# A nanobody against a Microbacteriaceae SRPBCC family protein

Target, an SRPBCC family protein from Microbacteriaceae (possibly one domain of it): MHTAERRIAVSPAVVVRVLSDARSLAAWNPALGPIRPADARVVVGRPYRTVIRGFLPAVVTFTRVDETAVEYRLEGAGAQETGRWLIDRTADGASVVTHAFEHAGALLVVFRRAFVLVADWRLERLDHEARALVA

Starting nanobody (VHH): QVQLVESGGGLVQPGGSLRLSCAASGFTFSDYGMNWYRQVPGQGLEWVTSIDPDGFIWYADSVKGRFTVSRDNPKSTVSLQMNSLKPEDTGVYYCMANNEEDDDDKHWGQGTQVTVSS

Backbone model:
Amino acid sequence: MHTAERRIAVSPAVVVRVLSDARSLAAWNPALGPIRPADARVVVGRPYRTVIRGFLPAVVTFTRVDETAVEYRLEGAGAQETGRWLIDRTADGASVVTHAFEHAGALLVVFRRAFVLVADWRLERLDHEARALVA
Amino acid sequence: QVQLVESGGGLVQPGGSLRLSCAASGFTFSDYGMNWYRQVPGQGLEWVTSIDPDGFIWYADSVKGRFTVSRDNPKSTVSLQMNSLKPEDTGVYYCMANNEEDDDDKHWGQGTQVTVSS
């Protein structure tokens, strides 16, 4: 399990909008290429196709999308990532976002150390994209 | 003028089969992904299956192995063969055509009722 937490100075609604917009996922999540179909709001259960690092076909399926959580499954090349974004509203209307993910599949388990900082990097990029959306 | 018309709905007993059809017009059918959604009363739309312009197919876990989607580009139709039907499959089934690169380029049919009941 990899996990990180970050305060993001936008509302939970803005965070969910960024996390659930298939058109922009590749812009802030550097592992993903363009997403198809390019839904402005993802549909729970619908497969969203992408290419990891330009060559590895993969599918993202969202299992929950609301103002408190976005949950997903990413599958490709016999490996799986299951992840979530938990969104808490602060008293001043900002967000505290917790990102957690885990991998399954023999190859990904061997490379577990390579993913130690990935949750922090994803949160930093989400923060920049979310603040840019409201700027 | 884009038009999608679903047909083939009806009343069927549990374990039975139905075949839905969706006739499309007003756009270049072979360029669009075709999708089936369903709406159970009191719930939102549930994605059921998709077939993309290249013929790749995906199913929701709840229907995998029981439902088969297909498309006939020359006839501008998409079909959904539904086997081993269960009461939880009851709902209004909608055909949807989408341009996978443009969220604003989506078209919905009016729906056909499927009822699975003793």
């Amino acid at each position: 399990m990899h996990t990180a937490e970050r305060r993001i100075a936008v509302s939970p609604a803005v965070v969910v909008r960024v996390l659930s917009d298939a058109r922009s996922l590749a812009a802030w999540n550097p592992a993903l290429g363009p997403i198809r179909p390019a839904d402005a709001r993802v549909v729970v259960g619908r497969p969203y196709r992408t290419v990891i690092r330009g060559f590895l076909p993969a599918v993202v399926t969202f299992t929950r999308v609301d103002e408190t959580a976005v949950e997903y499954r990413l599958e490709g090349a016999g490996a799986q990532e299951t992840g979530r974004w938990l969104i808490d509203r602060t008293a001043d209307g900002a967000s505290v976002v917790t990102h957690a993910f885990e991998h399954a599949g023999a190859l990904l388990v061997v490379f577990r150390r390579a993913f130690v900082l990935v949750a922090d990097w994803r949160l930093e990029r989400l923060d920049h994209e979310a603040r840019a959306l409201v700027a | 003028q884009v038009q999608l018309v679903e047909s083939g709905g009806g009343l069927v007993q549990p374990g039975g089969s139905l075949r839905l059809s969706c006739a499309a017009s007003g756009f270049t059918f072979s360029d669009y992904g075709m999708n089936w959604y369903r709406q159970v009363p009191g719930q939102g739309l549930e994605w059921v299956t998709s077939i993309d312009p290249d013929g790749f197919i995906w199913y929701a876990d709840s229907v995998k192995g029981r439902f088969t989607v297909s498309r006939d580009n020359p006839k501008s139709t998409v079909s959904l063969q539904m086997n081993s039907l269960k009461p939880e499959d009851t709902g209004v089934y909608y055909c949807m055509a989408n341009n996978e690169e443009d969220d604003d380029d989506k078209h919905w049919g009016q729906g056909t009722q499927v009822t699975v009941s003793s």

Residues are numbered sequentially along each chain, not by an antibody scheme. The structures and binding effects described here, however plausible, are computed and not measured.

The site comprises target loop residues R36 to A40, V43 and G45 to P47, with strand residues R49 and V59. In the starting model, binder N35 (CDR1) and Y37 (framework) hydrogen-bond to target R46, while binder W47 (framework) and W58 (CDR2) pack around target P47. Binder D52 (CDR2) and E100 (CDR3) form salt bridges with target R49. Further along CDR3, E101 pairs with target R36, D103 lies against target D39 and A40, and K106 pairs with target D39.

Each mutant is made from and compared with the baseline, the best design so far.

## D103S

The D103S mutant is predicted to bind the target far less avidly than the baseline. D103 packs against target D39 and A40 and hydrogen-bonds to the A40 backbone. Serine removes its potential repulsion with D39, yet no reliable complex emerges, suggesting that the aspartate contributes more than that repulsion costs.

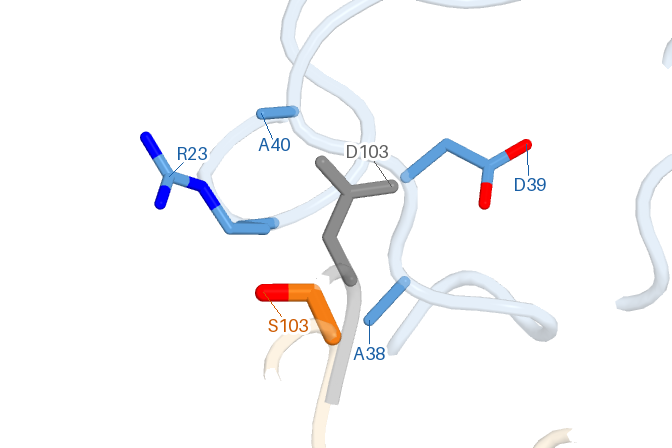
D103S near target A38, D39 and A40, with the old side chain gray, the new one orange and target residues blue. Each close-up shows one of several predicted models, with close polar atoms joined by dashes; some don't hold up in repeat predictions, and the text doesn't count them.

## N98Q

With N98Q, the predicted hold on the target is tighter. In CDR3, N98 only grazes target P37 and R46. Glutamine, one methylene longer, hydrogen-bonds to both target D39 and R46. An amide can donate and accept hydrogen bonds, which plausibly suits this oppositely charged pair. The mutant becomes the baseline.

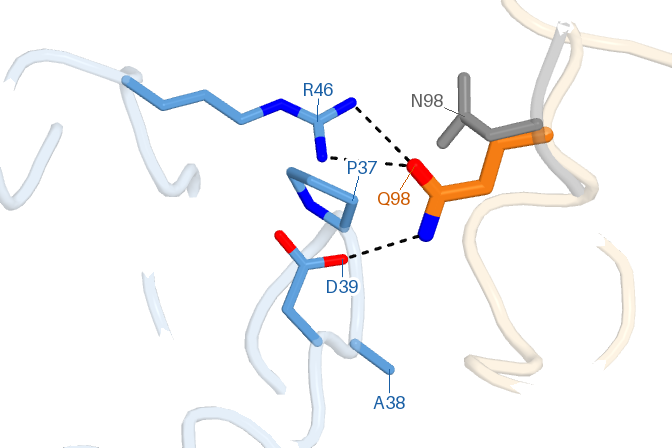
N98Q with target P37, D39 and R46.

## E100D

E100D makes little difference to predicted binding. Aspartate keeps the packing on target P37, the backbone-to-backbone hydrogen bond with target A38 and the salt bridge to target R49. It also rests against target R36, while binder D52 loses its own bridge to R49. Either acid seems to serve, and E100 stays.

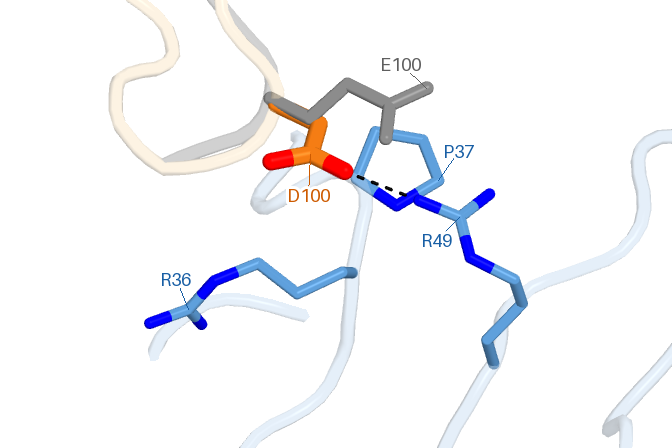
E100D with target R36, P37 and R49.

## F56T/E101D

F56T/E101D yields a binder predicted to grip more firmly than the baseline. Position 56, in CDR2, has no persistent target contact with either residue. D101 retains the salt bridge to target R36 but no longer packs against it. Elsewhere, binder W58 gains contact with target V59, and binder K106 loses an unfavorable proximity to target R46. This comparison cannot divide the credit, and both replacements enter the baseline.

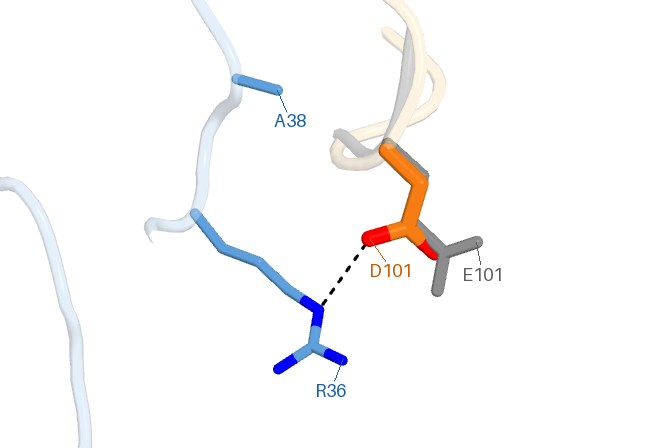
E101D with target R36 and A38.

## E100A

The E100A mutant is expected to bind less avidly than the baseline. Alanine preserves the packing on target R36 and P37 and the backbone bond to target A38, but cannot pair with target R49. Since aspartate is tolerated, the missing charge is the likely cause. E100 is retained.

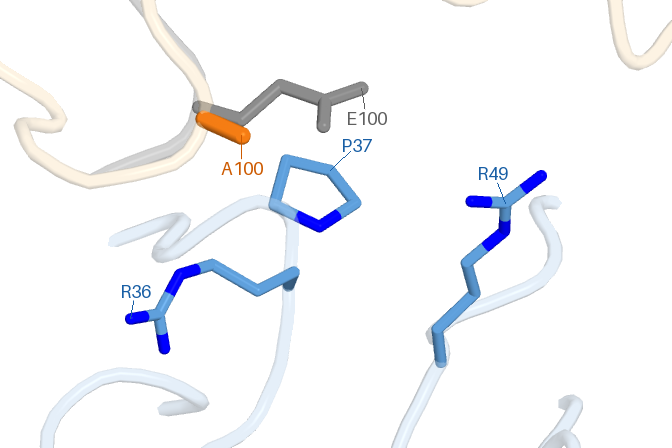
E100A with target R36, P37 and R49.

## D103E

After D103E, the modelled hold is neither tighter nor looser. Glutamate stops packing against target D39, though its charge remains close by, and it keeps both the packing and the backbone hydrogen bond at target A40. The carboxylate seems to matter more than its exact reach. The baseline is unchanged.

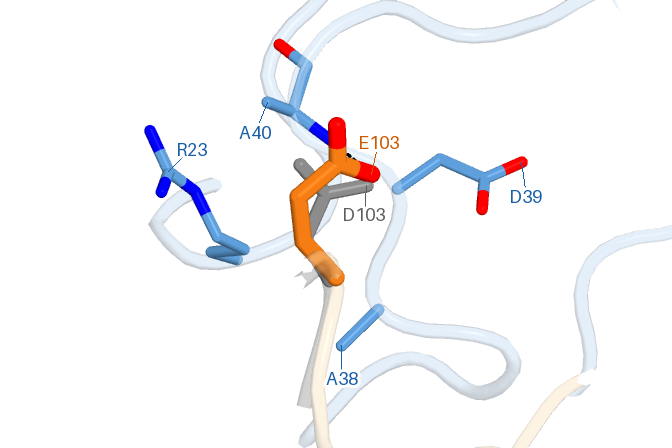
D103E with target A38, D39 and A40.

## D103I

D103I is predicted to impair binding severely. Isoleucine offers a branched hydrocarbon where aspartate hydrogen-bonds to the backbone of target A40, and the binder finds no dependable placement. As with serine, relieving the like-charge contact with target D39 apparently fails to compensate for losing the acid. D103 stays.

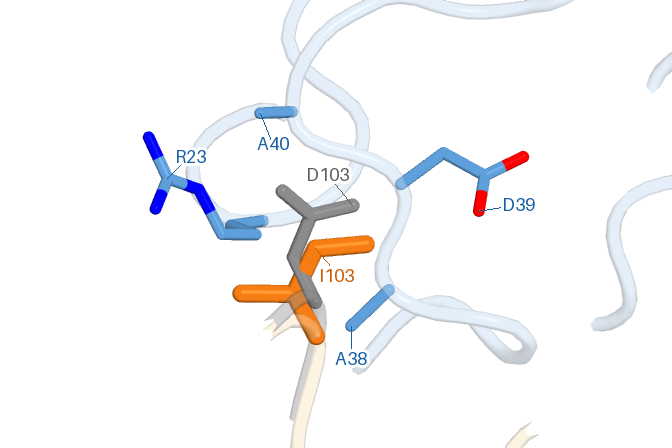
D103I with target A38, D39 and A40.

## N35R/D103V

N35R/D103V yields a binder with a much weaker predicted grip. Arginine puts a long, positive side chain where N35 hydrogen-bonds to target R46, and valine removes the acid beside target D39 and A40. Either could be disruptive, and with no trustworthy model of the complex their effects cannot be separated. Neither is kept.

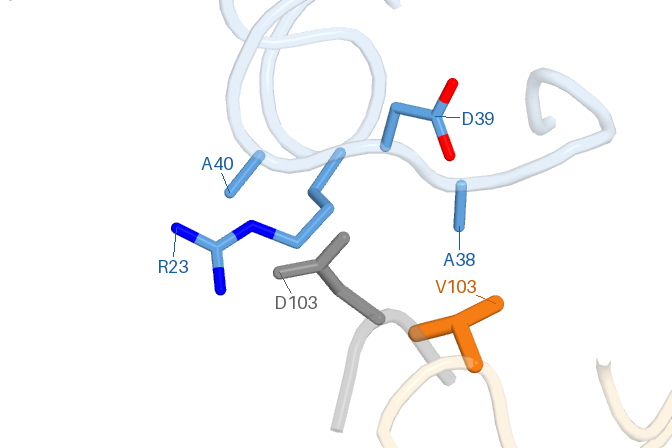
D103V, laid onto the earlier design's pose, with target A38, D39 and A40.

## N35H

The N35H mutant is expected to bind less avidly than the baseline. Histidine still hydrogen-bonds to target R46, but binder K106 again sits near that arginine. The ring may fit less comfortably than a small amide, although the contacts do not settle the cause. N35 remains.

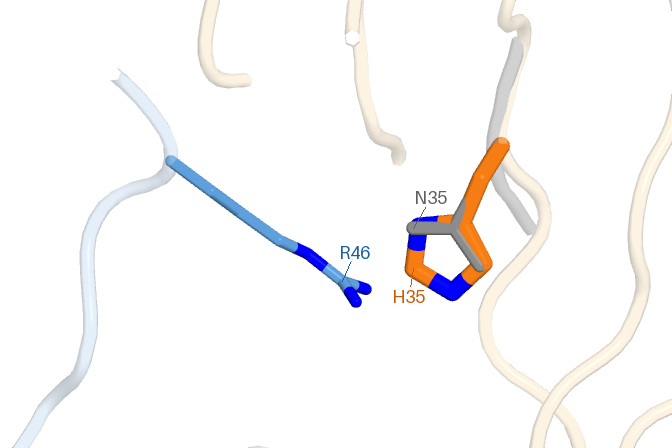
N35H with target R46.

## Q98E

Q98E leaves the computed hold about where it was. Glutamate trades the two hydrogen bonds of Q98 for a salt bridge with target R46 and a like-charge approach to target D39. Binder K106 also comes close to R46. Attraction and repulsion may roughly cancel, and the baseline keeps Q98.

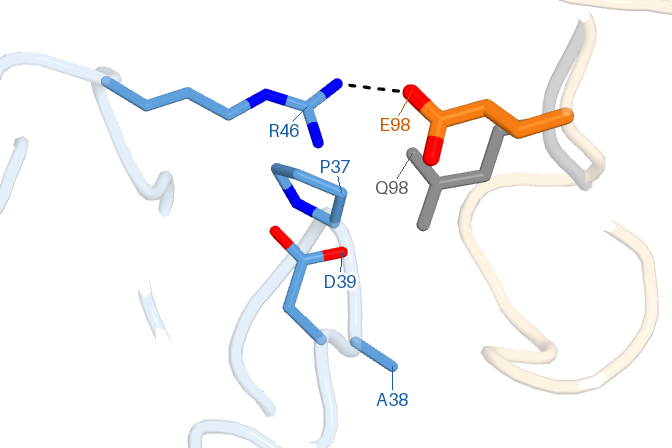
Q98E with target P37, D39 and R46.

## D101E

D101E has no real effect on modelled binding. The restored glutamate keeps the salt bridge to target R36 and packs against it again, while binder K106 returns to the vicinity of target R46. Because this reversal costs little, F56T is the likelier source of the earlier gain, perhaps indirectly. D101 is carried forward.

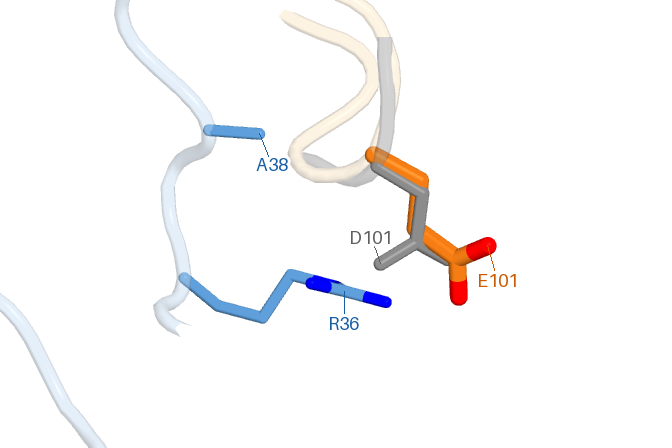
D101E with target R36 and A38.

## N35E

N35E yields a binder expected to grip less firmly than the baseline. Glutamate replaces the hydrogen bond to target R46 with a salt bridge and added packing, and binder D101 gains packing on target R36. These apparent gains do not explain the result. As with histidine, a larger side chain may fit poorly, and N35 stays.

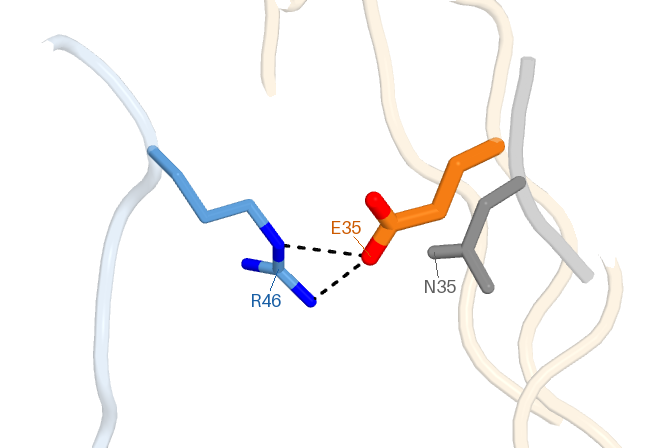
N35E with target R46.

## M96V

The M96V mutant is predicted to bind more avidly than the baseline. M96, at the base of CDR3, only brushes target R46, and valine makes no lasting target contact. Binder D103 even loses its hydrogen bond to target A40. The contacts offer no explanation, though a compact, β-branched residue might support the loop better. This mutant becomes the baseline.

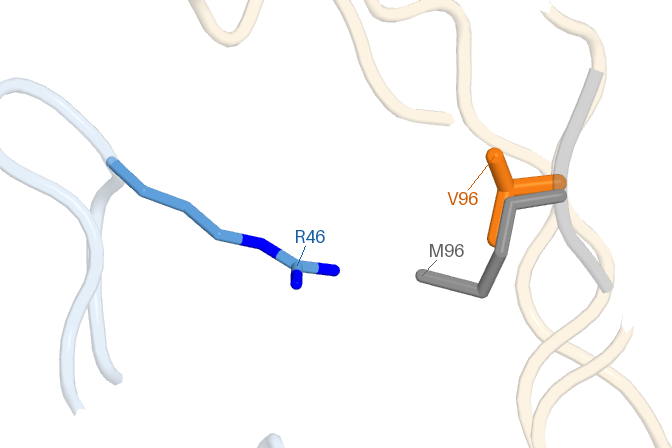
M96V with target R46.

## E100F/D103T

With E100F/D103T, the predicted hold is looser. F100 still packs on target R36 and P37 but loses the backbone bond to target A38 and the salt bridge to target R49, which gains a bridge from binder D54. T103 gives up the packing on target D39 and A40 and only skims A38. Both replacements remove an acid, and either may contribute. Neither is adopted.

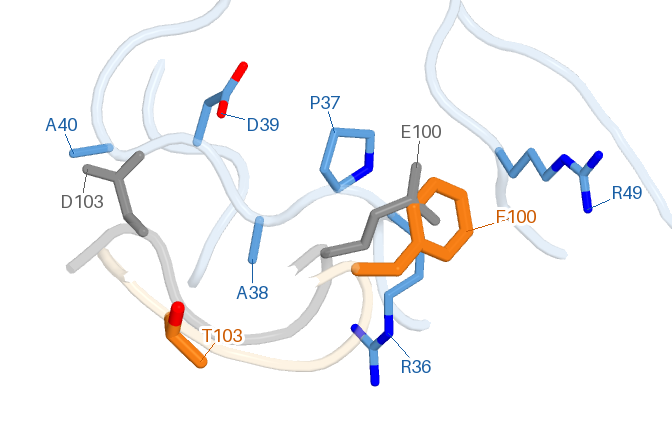
E100F/D103T with target R36, P37, D39, A40 and R49.

## N35K

N35K is expected to weaken binding greatly. Lysine brings a positive charge to the position that hydrogen-bonds to target R46, and no credible binding arrangement results. Repulsion added to extra length would explain why it fares worse than histidine or glutamate, and would also fit N35R/D103V. The baseline keeps N35.

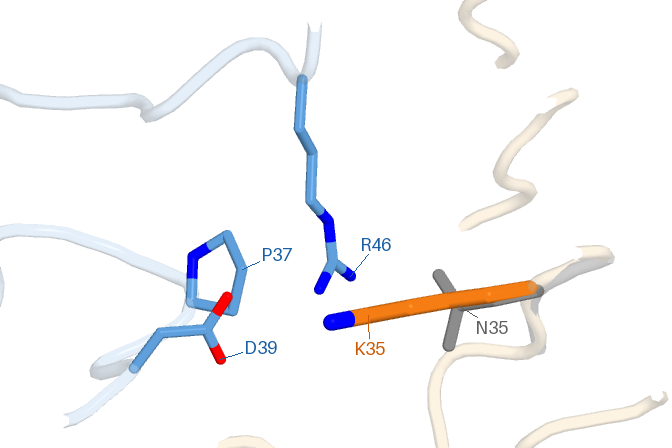
N35K, laid onto the earlier design's pose, with target P37, D39 and R46.

## Q98L

Q98L yields a binder whose modelled grip is less firm than the baseline's. Leucine packs on target P37 but cannot hydrogen-bond to target D39 or R46. With glutamate tolerated and the shorter asparagine inferior, the position appears to need both polarity and reach. Q98 stays.

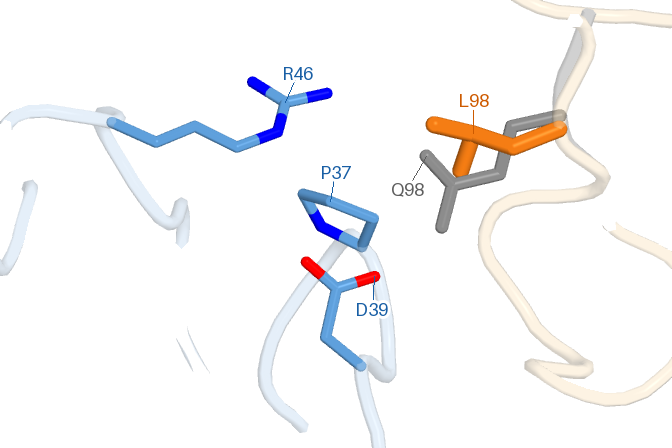
Q98L with target P37, D39 and R46.

## W58F/Q98W

The W58F/Q98W mutant is expected to bind far less avidly than the baseline. F58 preserves the packing on target P47, R49 and V59. W98 loses both hydrogen bonds and scarcely reaches target P37, while binder Y37 loses its bond to target R46. The damaged polar network points toward Q98W, but neither replacement is tested alone. Both are discarded.

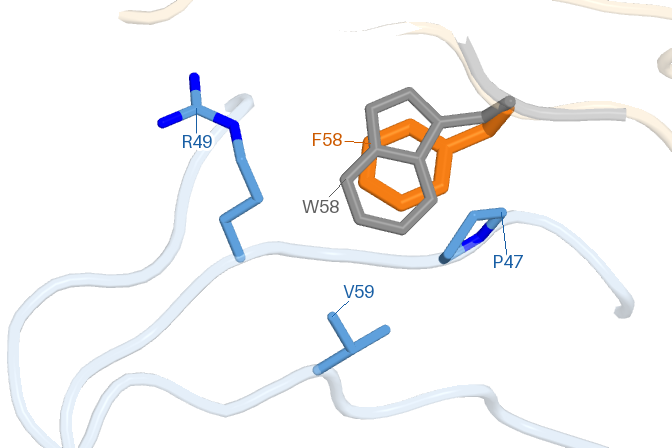
W58F with target P47, R49 and V59.

## The resulting design

The best design carries F56T/M96V/N98Q/E101D. It is predicted to bind far better than the starting nanobody, and its modelled interface is moderately confident.

Its sequence: QVQLVESGGGLVQPGGSLRLSCAASGFTFSDYGMNWYRQVPGQGLEWVTSIDPDGTIWYADSVKGRFTVSRDNPKSTVSLQMNSLKPEDTGVYYCVAQNEDDDDDKHWGQGTQVTVSS

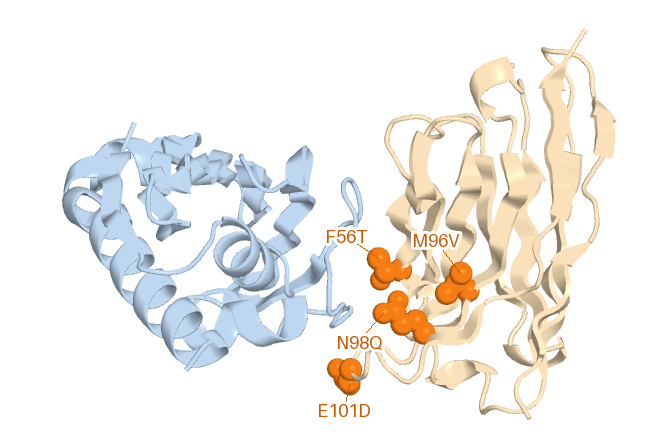
The whole final complex, with the target pale blue, the binder pale orange and side chains that differ from the start as orange spheres.

## What this target wants

The predictions favor neutral hydrogen-bonding partners around target R46: a small amide at binder position 35, tyrosine at 37, and glutamine at 98, which also reaches target D39. Glutamate is comparable at 98. Binder W47 and W58 supply aromatic packing around target P47, and D52 and K106 pair with target R49 and D39 respectively, though none of these four, nor Y37, is varied alone.

The predictions also favor acids at binder positions 100, 101 and 103, where aspartate and glutamate perform similarly. The first two meet target R49 and R36. The preference at 103 is less obvious, since that acid lies beside target D39 and its hydrogen bond to A40 is absent from the best design. Valine at 96 and probably threonine at 56 help without steady target contact.

The replacements to avoid, on these predictions, are larger and especially positive side chains at 35, hydrophobic ones at 98, and any that remove the acid at 100 or 103. An added salt bridge or a removed like-charge contact does not by itself ensure better predicted binding.